The starting design is an antibody Fv that sits against CD47, gripping its N-terminus and a turn between two strands. The structures and binding outcomes here all come from computation, and none is measured.

Target sequence: QLLFNKTKSVEFTFGNDTVVIPCFVTNMEAQNTTEVYVKWKFKGRDIYTFDGALNKSTVPTDFSSAKIEVSQLLKGDASLKMDKSDAVSHTGNYTCEVTELTREGETIIELKYRVVSWFSPNEHHHHHH

Starting design: VH: QVQLQESGPGLVKPSETLSLTCTVSGFSIGNRFWHWVRQAPGKGLEWLGVIHGDTRTYYNTPFTSRLTISVDTSKNQFSLKLSSVTAADTAVYYCARARFGAFDHWGQGTLVTVSS VL: EIVLTQSPDFQSVTPKEKVTITCRASQSVVNDLHWYQQKPDQSPKLLIKHSSTLMSGIPSRFSGSGSGTDFTLTINSLEAEDAATYYCQQGFSSLITFGQGTKLEIK

This is the structural model for those sequences.
Amino acid sequence: QLLFNKTKSVEFTFGNDTVVIPCFVTNMEAQNTTEVYVKWKFKGRDIYTFDGALNKSTVPTDFSSAKIEVSQLLKGDASLKMDKSDAVSHTGNYTCEVTELTREGETIIELKYRVVSWFSPNEHHHHHH
Amino acid sequence: QVQLQESGPGLVKPSETLSLTCTVSGFSIGNRFWHWVRQAPGKGLEWLGVIHGDTRTYYNTPFTSRLTISVDTSKNQFSLKLSSVTAADTAVYYCARARFGAFDHWGQGTLVTVSS
Amino acid sequence: EIVLTQSPDFQSVTPKEKVTITCRASQSVVNDLHWYQQKPDQSPKLLIKHSSTLMSGIPSRFSGSGSGTDFTLTINSLEAEDAATYYCQQGFSSLITFGQGTKLEIK
């Protein structure tokens, strides 16, 4: 199977314009991207696919900003990048599934949103969302 | 439930081509890896090769010149052809499905004897 | 090519005893090592995947351990129906390989 440098979770805040959900394959053997297929899933649904044989990516409309950097794929980098607008309504577990010719593997990464405080620590302060 | 079943002639003459078909039921072959494994009488398991449902193949090194694996998605079948057989190719032939490196489903196996 | 060497090749064992079978890989397969049981005239049956994950329906007396190059299948209290040949298999490489097998008999 394909193996991963695992990341349990990643966080983003309101100040992040884009979000990167990491997915790094450690034992990639493919020699060109035509041998590779990448699928990202969220709540059992495909939200990004790359078909290397067709050199084609597909996304649904509620994940329209989702992409990977195909030029980094042979180095094992299948990380998902998307705009904050797609991320804020889609926190939870993502599955990265990678297939090359004869081998497959998947890994799960949790996307978290963290609310930050805007008040001084000197006093009791308001917490906001 | 996924089931695999091998079929084909049980007797093949030396120098001819061994031909087997695996029929898959309960699952579409289009997006998985389908393997052939054989076992000579009294011997261990030997991996022959794999086909993906999109027709991509990879063969074990000793067989690259003699082995052809093919898929027919309309019949939900994949097939093995091994050319120029000898008595050394006498074995039980298994078809199998792999997921994440492990063979989780196997056919019942079919004995092919190479004899004049 | 990743060579898997099992030990022992053959073992005769008394019921209810603990049995240990080893598999050594010629290079690291991390945890991509799987164990199969094969009874006479039957297909191989997946017992344990990824070194230590017991398959559904397999008795809890079976367990697996190891990582990298050294792996172990353990039968904690042998039953008569456990007489079989056991194989390890790696799926780390695109070139899949099996161990030579370990035949287990009941005394």

Numbering is sequential along each chain. Binder residues are marked VH or VL, and unmarked residues belong to CD47.

VH F33, VH V50 and VH Y58 gather around T102 in the turn. On the following strand, VH R99 forms a salt bridge with E104, and VH F100 lies along E104 to E106. VL D32, VL H50 and VL G91 hydrogen-bond to Q1.

## Round 1: VL M55E

Problem: What's the binding verdict on VL M55E?

Solution: Indifferent, with no real change predicted. Neither side chain at this CDR-L2 position keeps steady contact with CD47. VL H50 lets go of Q1 and VL S94 loses its bond to R103, at no evident cost. The starting design remains the running best.

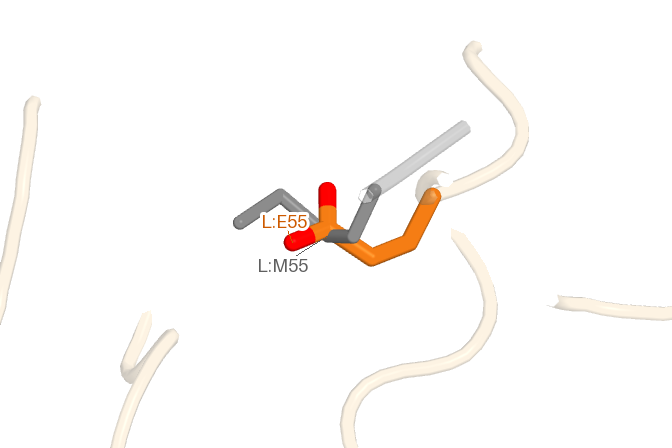
VL M55E, with the old side chain gray and the new one orange; target residues, blue in close-ups, are too distant to appear here. The close-ups each come from a single predicted structure, whose polar contacts are dashed; some don't hold up in repeat predictions, and the text doesn't count them.

## Round 2: VH R99D

Problem: Any binding penalty from VH R99D?

Solution: Yes, a predicted penalty. The CDR-H3 arginine pairs with E104, whereas aspartate would offer it a like charge. Repulsion is only an inference, since the variant cannot be placed reliably on CD47. The change is dropped.

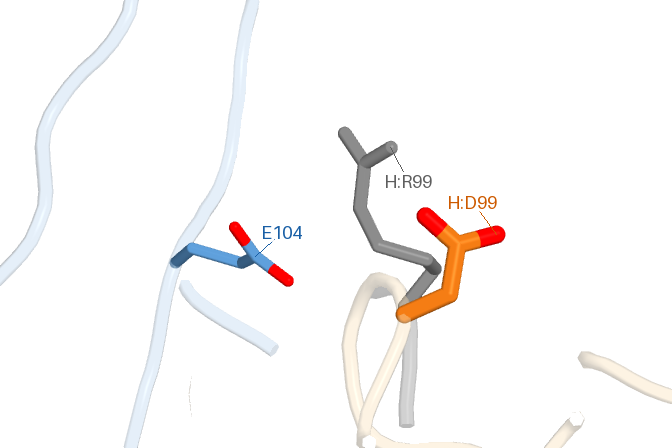
VH R99D beside target E104.

## Round 3: VH F33R and VL D32S

Problem: Say we put VH F33R and VL D32S into the binder. Gain, loss, or no real change in binding?

Solution: A predicted loss. VH F33 in CDR-H1 rests against T99 and L101 to E104, while VL D32 in CDR-L1 bonds to the backbone of Q1. The variant's binding position is uncertain, and either change could be responsible. Neither is kept.

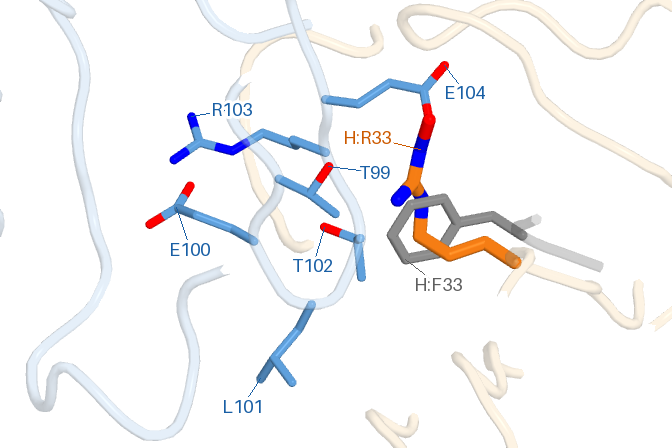
VH F33R with target T99 to E104.

## Round 4: VH R99H and VL S94P

Problem: What's the binding verdict on VH R99H with VL S94P?

Solution: Favorable, with stronger binding predicted. VH H99 gives up the salt bridge and only grazes E104. In CDR-L3, VL P94 trades serine's hydrogen bonds to E29 and R103 for packing against E29, L101 and R103, plus a backbone bond to T102. Framework residue VH W47 now meets T102, though some packing at Q1 and L3 disappears. This round alone cannot divide the credit, and both changes enter the running best.

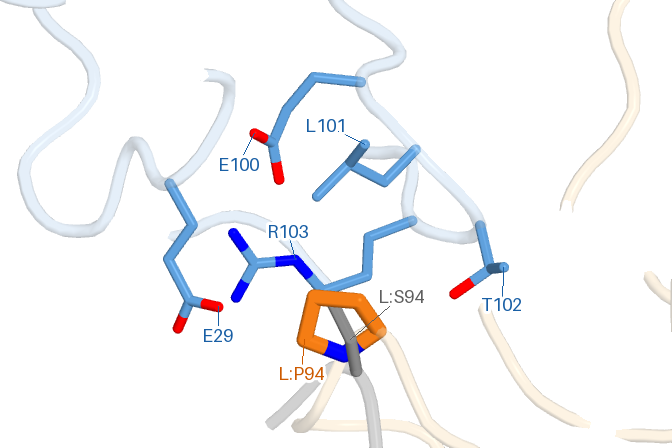
VL S94P with target E29 and E100 to R103.

## Round 5: VL P94S

Problem: Any binding penalty from VL P94S, with VH H99 retained?

Solution: Yes, modelled binding weakens. Serine bonds to E29 and keeps the L101 and T102 contacts, but loses proline's packing against E29 and R103. This isolates a benefit from proline, whose compact, rigid ring probably fits the turn better. Proline stays.

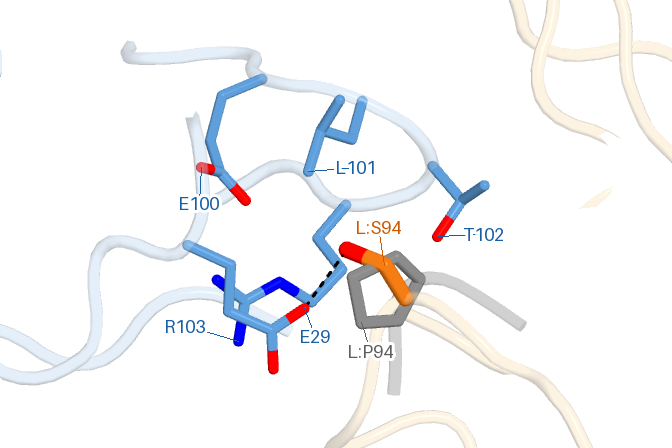
VL P94S with target E29 and E100 to R103.

## Round 6: VH R56K

Problem: Say we introduce VH R56K. Gain, loss, or no real change?

Solution: A computed loss. In the running best, this CDR-H2 arginine leans on Y37 and hydrogen-bonds to T99. The lysine variant yields no dependable arrangement to inspect. Since both are positive, arginine's reach and flat, hydrogen-bonding tip may be what matters. Arginine is retained.

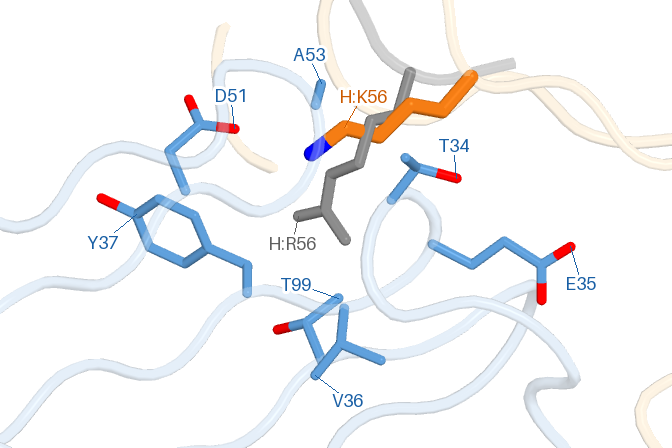
VH R56K with target residues including E35, Y37, D51 and T99.

## Round 7: VH D54T

Problem: What's the binding verdict on VH D54T?

Solution: Favorable, with much stronger binding predicted. The CDR-H2 aspartate sits near the target's D51, another negative charge. Threonine makes no lasting contact itself, but VH R56 gains a salt bridge to D51 and VH H52 settles against T99. Removing repulsion probably lets these neighbors engage. The change joins the running best.

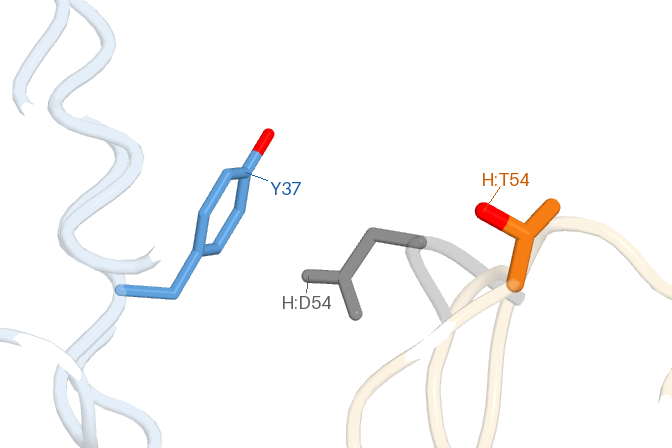
VH D54T near target Y37.

## Round 8: VL P94W

Problem: Any binding penalty from VL P94W?

Solution: Yes, a large predicted penalty. Tryptophan keeps proline's partners, adds packing against A30 and E100, and hydrogen-bonds to E100. These contacts do not explain the loss, though crowding or a less rigid loop might. The change is discarded.

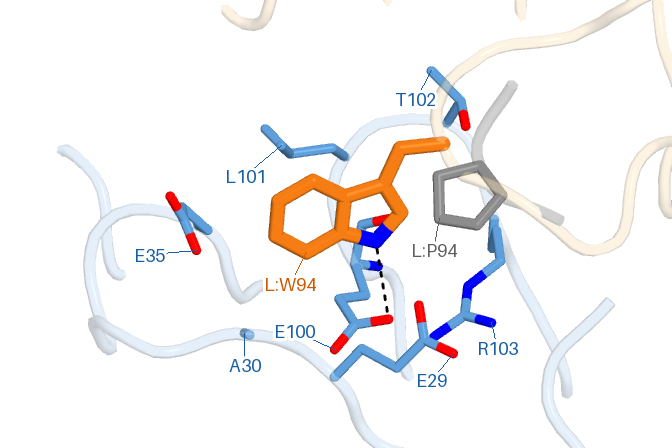
VL P94W with target E29, A30, E35 and E100 to R103.

## Round 9: VH F100N

Problem: Say the binder carries VH F100N. Gain, loss, or no real change?

Solution: An expected loss. The backbone bond from CDR-H3 to E104 survives, but phenylalanine's packing along E104, G105 and E106 vanishes. Small, polar asparagine seems unable to cover the strand as the ring does. Phenylalanine stays.

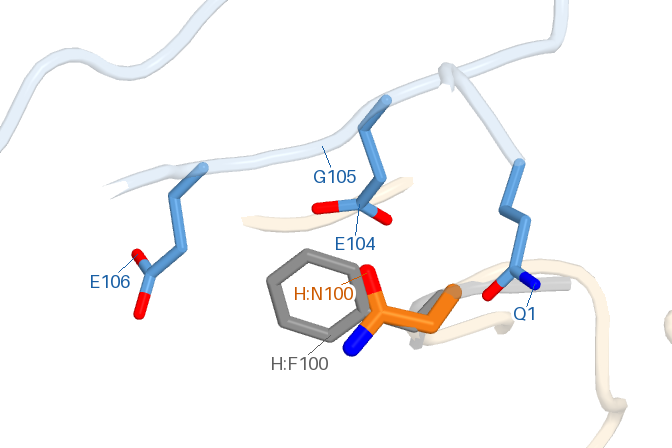
VH F100N with target Q1 and E104 to E106.

## Round 10: VH V50D and VH F100K

Problem: What's the binding verdict on VH V50D with VH F100K?

Solution: Unfavorable, with far weaker binding predicted. VH K100 gains a salt bridge to E106 but loses contact with G105. VH D50 in CDR-H2 touches T102 as valine does. Burying that acid could be costly, as could losing the aromatic ring, but the effects cannot be separated. Both changes are dropped.

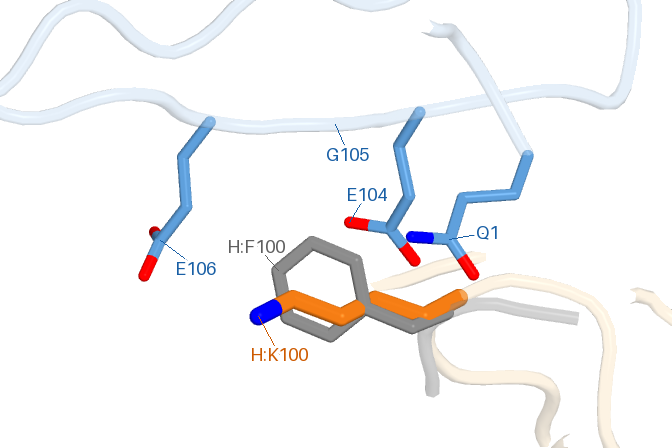
VH F100K with target Q1 and E104 to E106.

## Round 11: VL D32Q

Problem: Any binding penalty from VL D32Q?

Solution: Yes, a modelled penalty. Like aspartate, glutamine touches Q1 and bonds to its backbone. Nearby, VL F92 leaves L3, while VL V30 reaches L3 and VH F100 reaches Q1. This reshuffling offers no clear cause, though aspartate's length or charge may suit the N-terminus better. Aspartate stays.

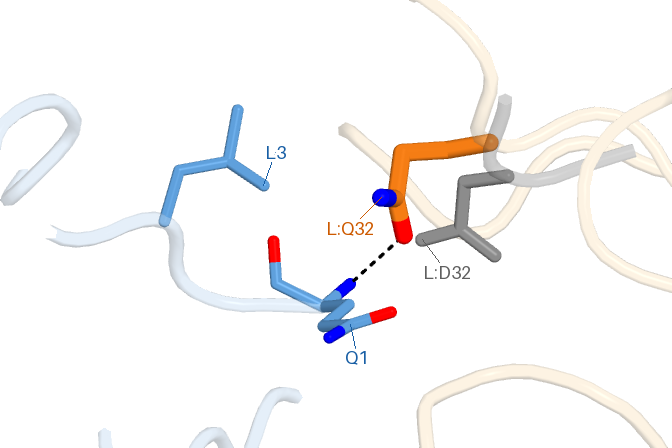
VL D32Q with target Q1 and L3.

## Round 12: VL D32H

Problem: Say we introduce VL D32H. Gain, loss, or no real change?

Solution: A large predicted loss. Histidine still rests against Q1 but lacks the hydrogen bond to its backbone. Glutamine keeps that bond and suffers less, suggesting that it supplies part of aspartate's advantage. The running best is unchanged.

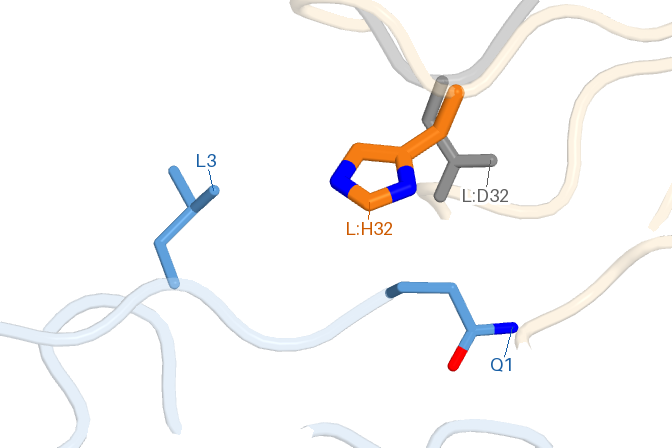
VL D32H with target Q1 and L3.

## Round 13: VH H52F

Problem: What's the binding verdict on VH H52F?

Solution: Favorable, with stronger computed binding. Phenylalanine keeps this CDR-H2 position's contact with T99 and adds Y37, plausibly a good partner for a nonpolar ring. VH F33 gains packing against L101 and R103, while VH R56 leaves Y37 and D51 and bonds to the backbone of E35. The change is carried forward.

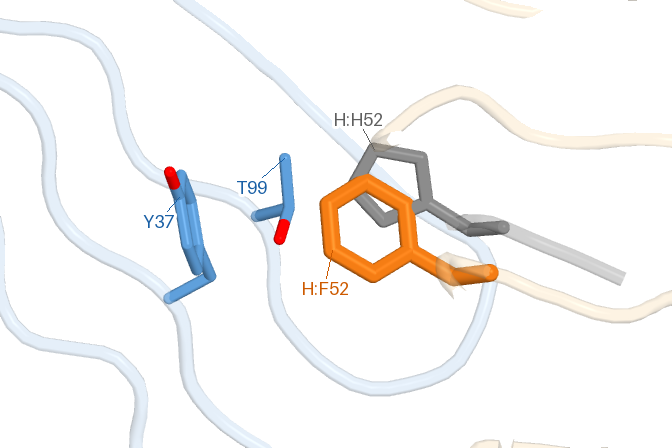
VH H52F with target Y37 and T99.

## Round 14: VL P94E

Problem: Any binding penalty from VL P94E?

Solution: Yes, a large one is predicted. Glutamate retains the L101 and T102 contacts but loses the packing against E29 and R103. It also brings a negative charge close to E29, probably adding repulsion. Proline stays.

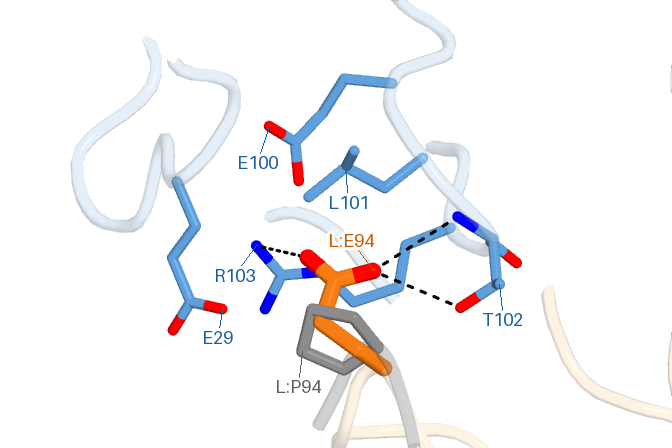
VL P94E with target E29 and E100 to R103.

## What CD47 wants from a binder

The overall best carries VH H52F, VH D54T, VH R99H and VL S94P. It is predicted to bind far better than the start, with a confidently modelled interface.

Final design: VH: QVQLQESGPGLVKPSETLSLTCTVSGFSIGNRFWHWVRQAPGKGLEWLGVIFGTTRTYYNTPFTSRLTISVDTSKNQFSLKLSSVTAADTAVYYCARAHFGAFDHWGQGTLVTVSS VL: EIVLTQSPDFQSVTPKEKVTITCRASQSVVNDLHWYQQKPDQSPKLLIKHSSTLMSGIPSRFSGSGSGTDFTLTINSLEAEDAATYYCQQGFSPLITFGQGTKLEIK

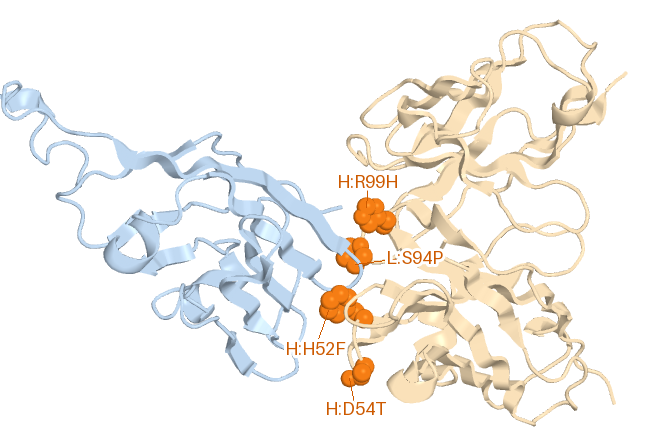
The final complex, with CD47 pale blue, the binder pale orange and the changed side chains as orange spheres.

The predictions favor aromatic and nonpolar cover around the target's turn: VH F33, VH W47, VH V50 and VH Y58, together with a compact proline at VL 94. They favor phenylalanine at VH 52 against Y37 and T99, and at VH 100 along E104 to E106. Among polar contacts, they prefer arginine to lysine at VH 56, and aspartate at VL 32 to hold Q1. The salt bridge from VH 99 appears dispensable, at least alongside VL P94.

They disfavor acids at VH 54, VH 99 and VL 94, near the target's D51, E104 and E29 respectively. They also disfavor bulky tryptophan at VL 94, where extra contacts come with much weaker predicted binding.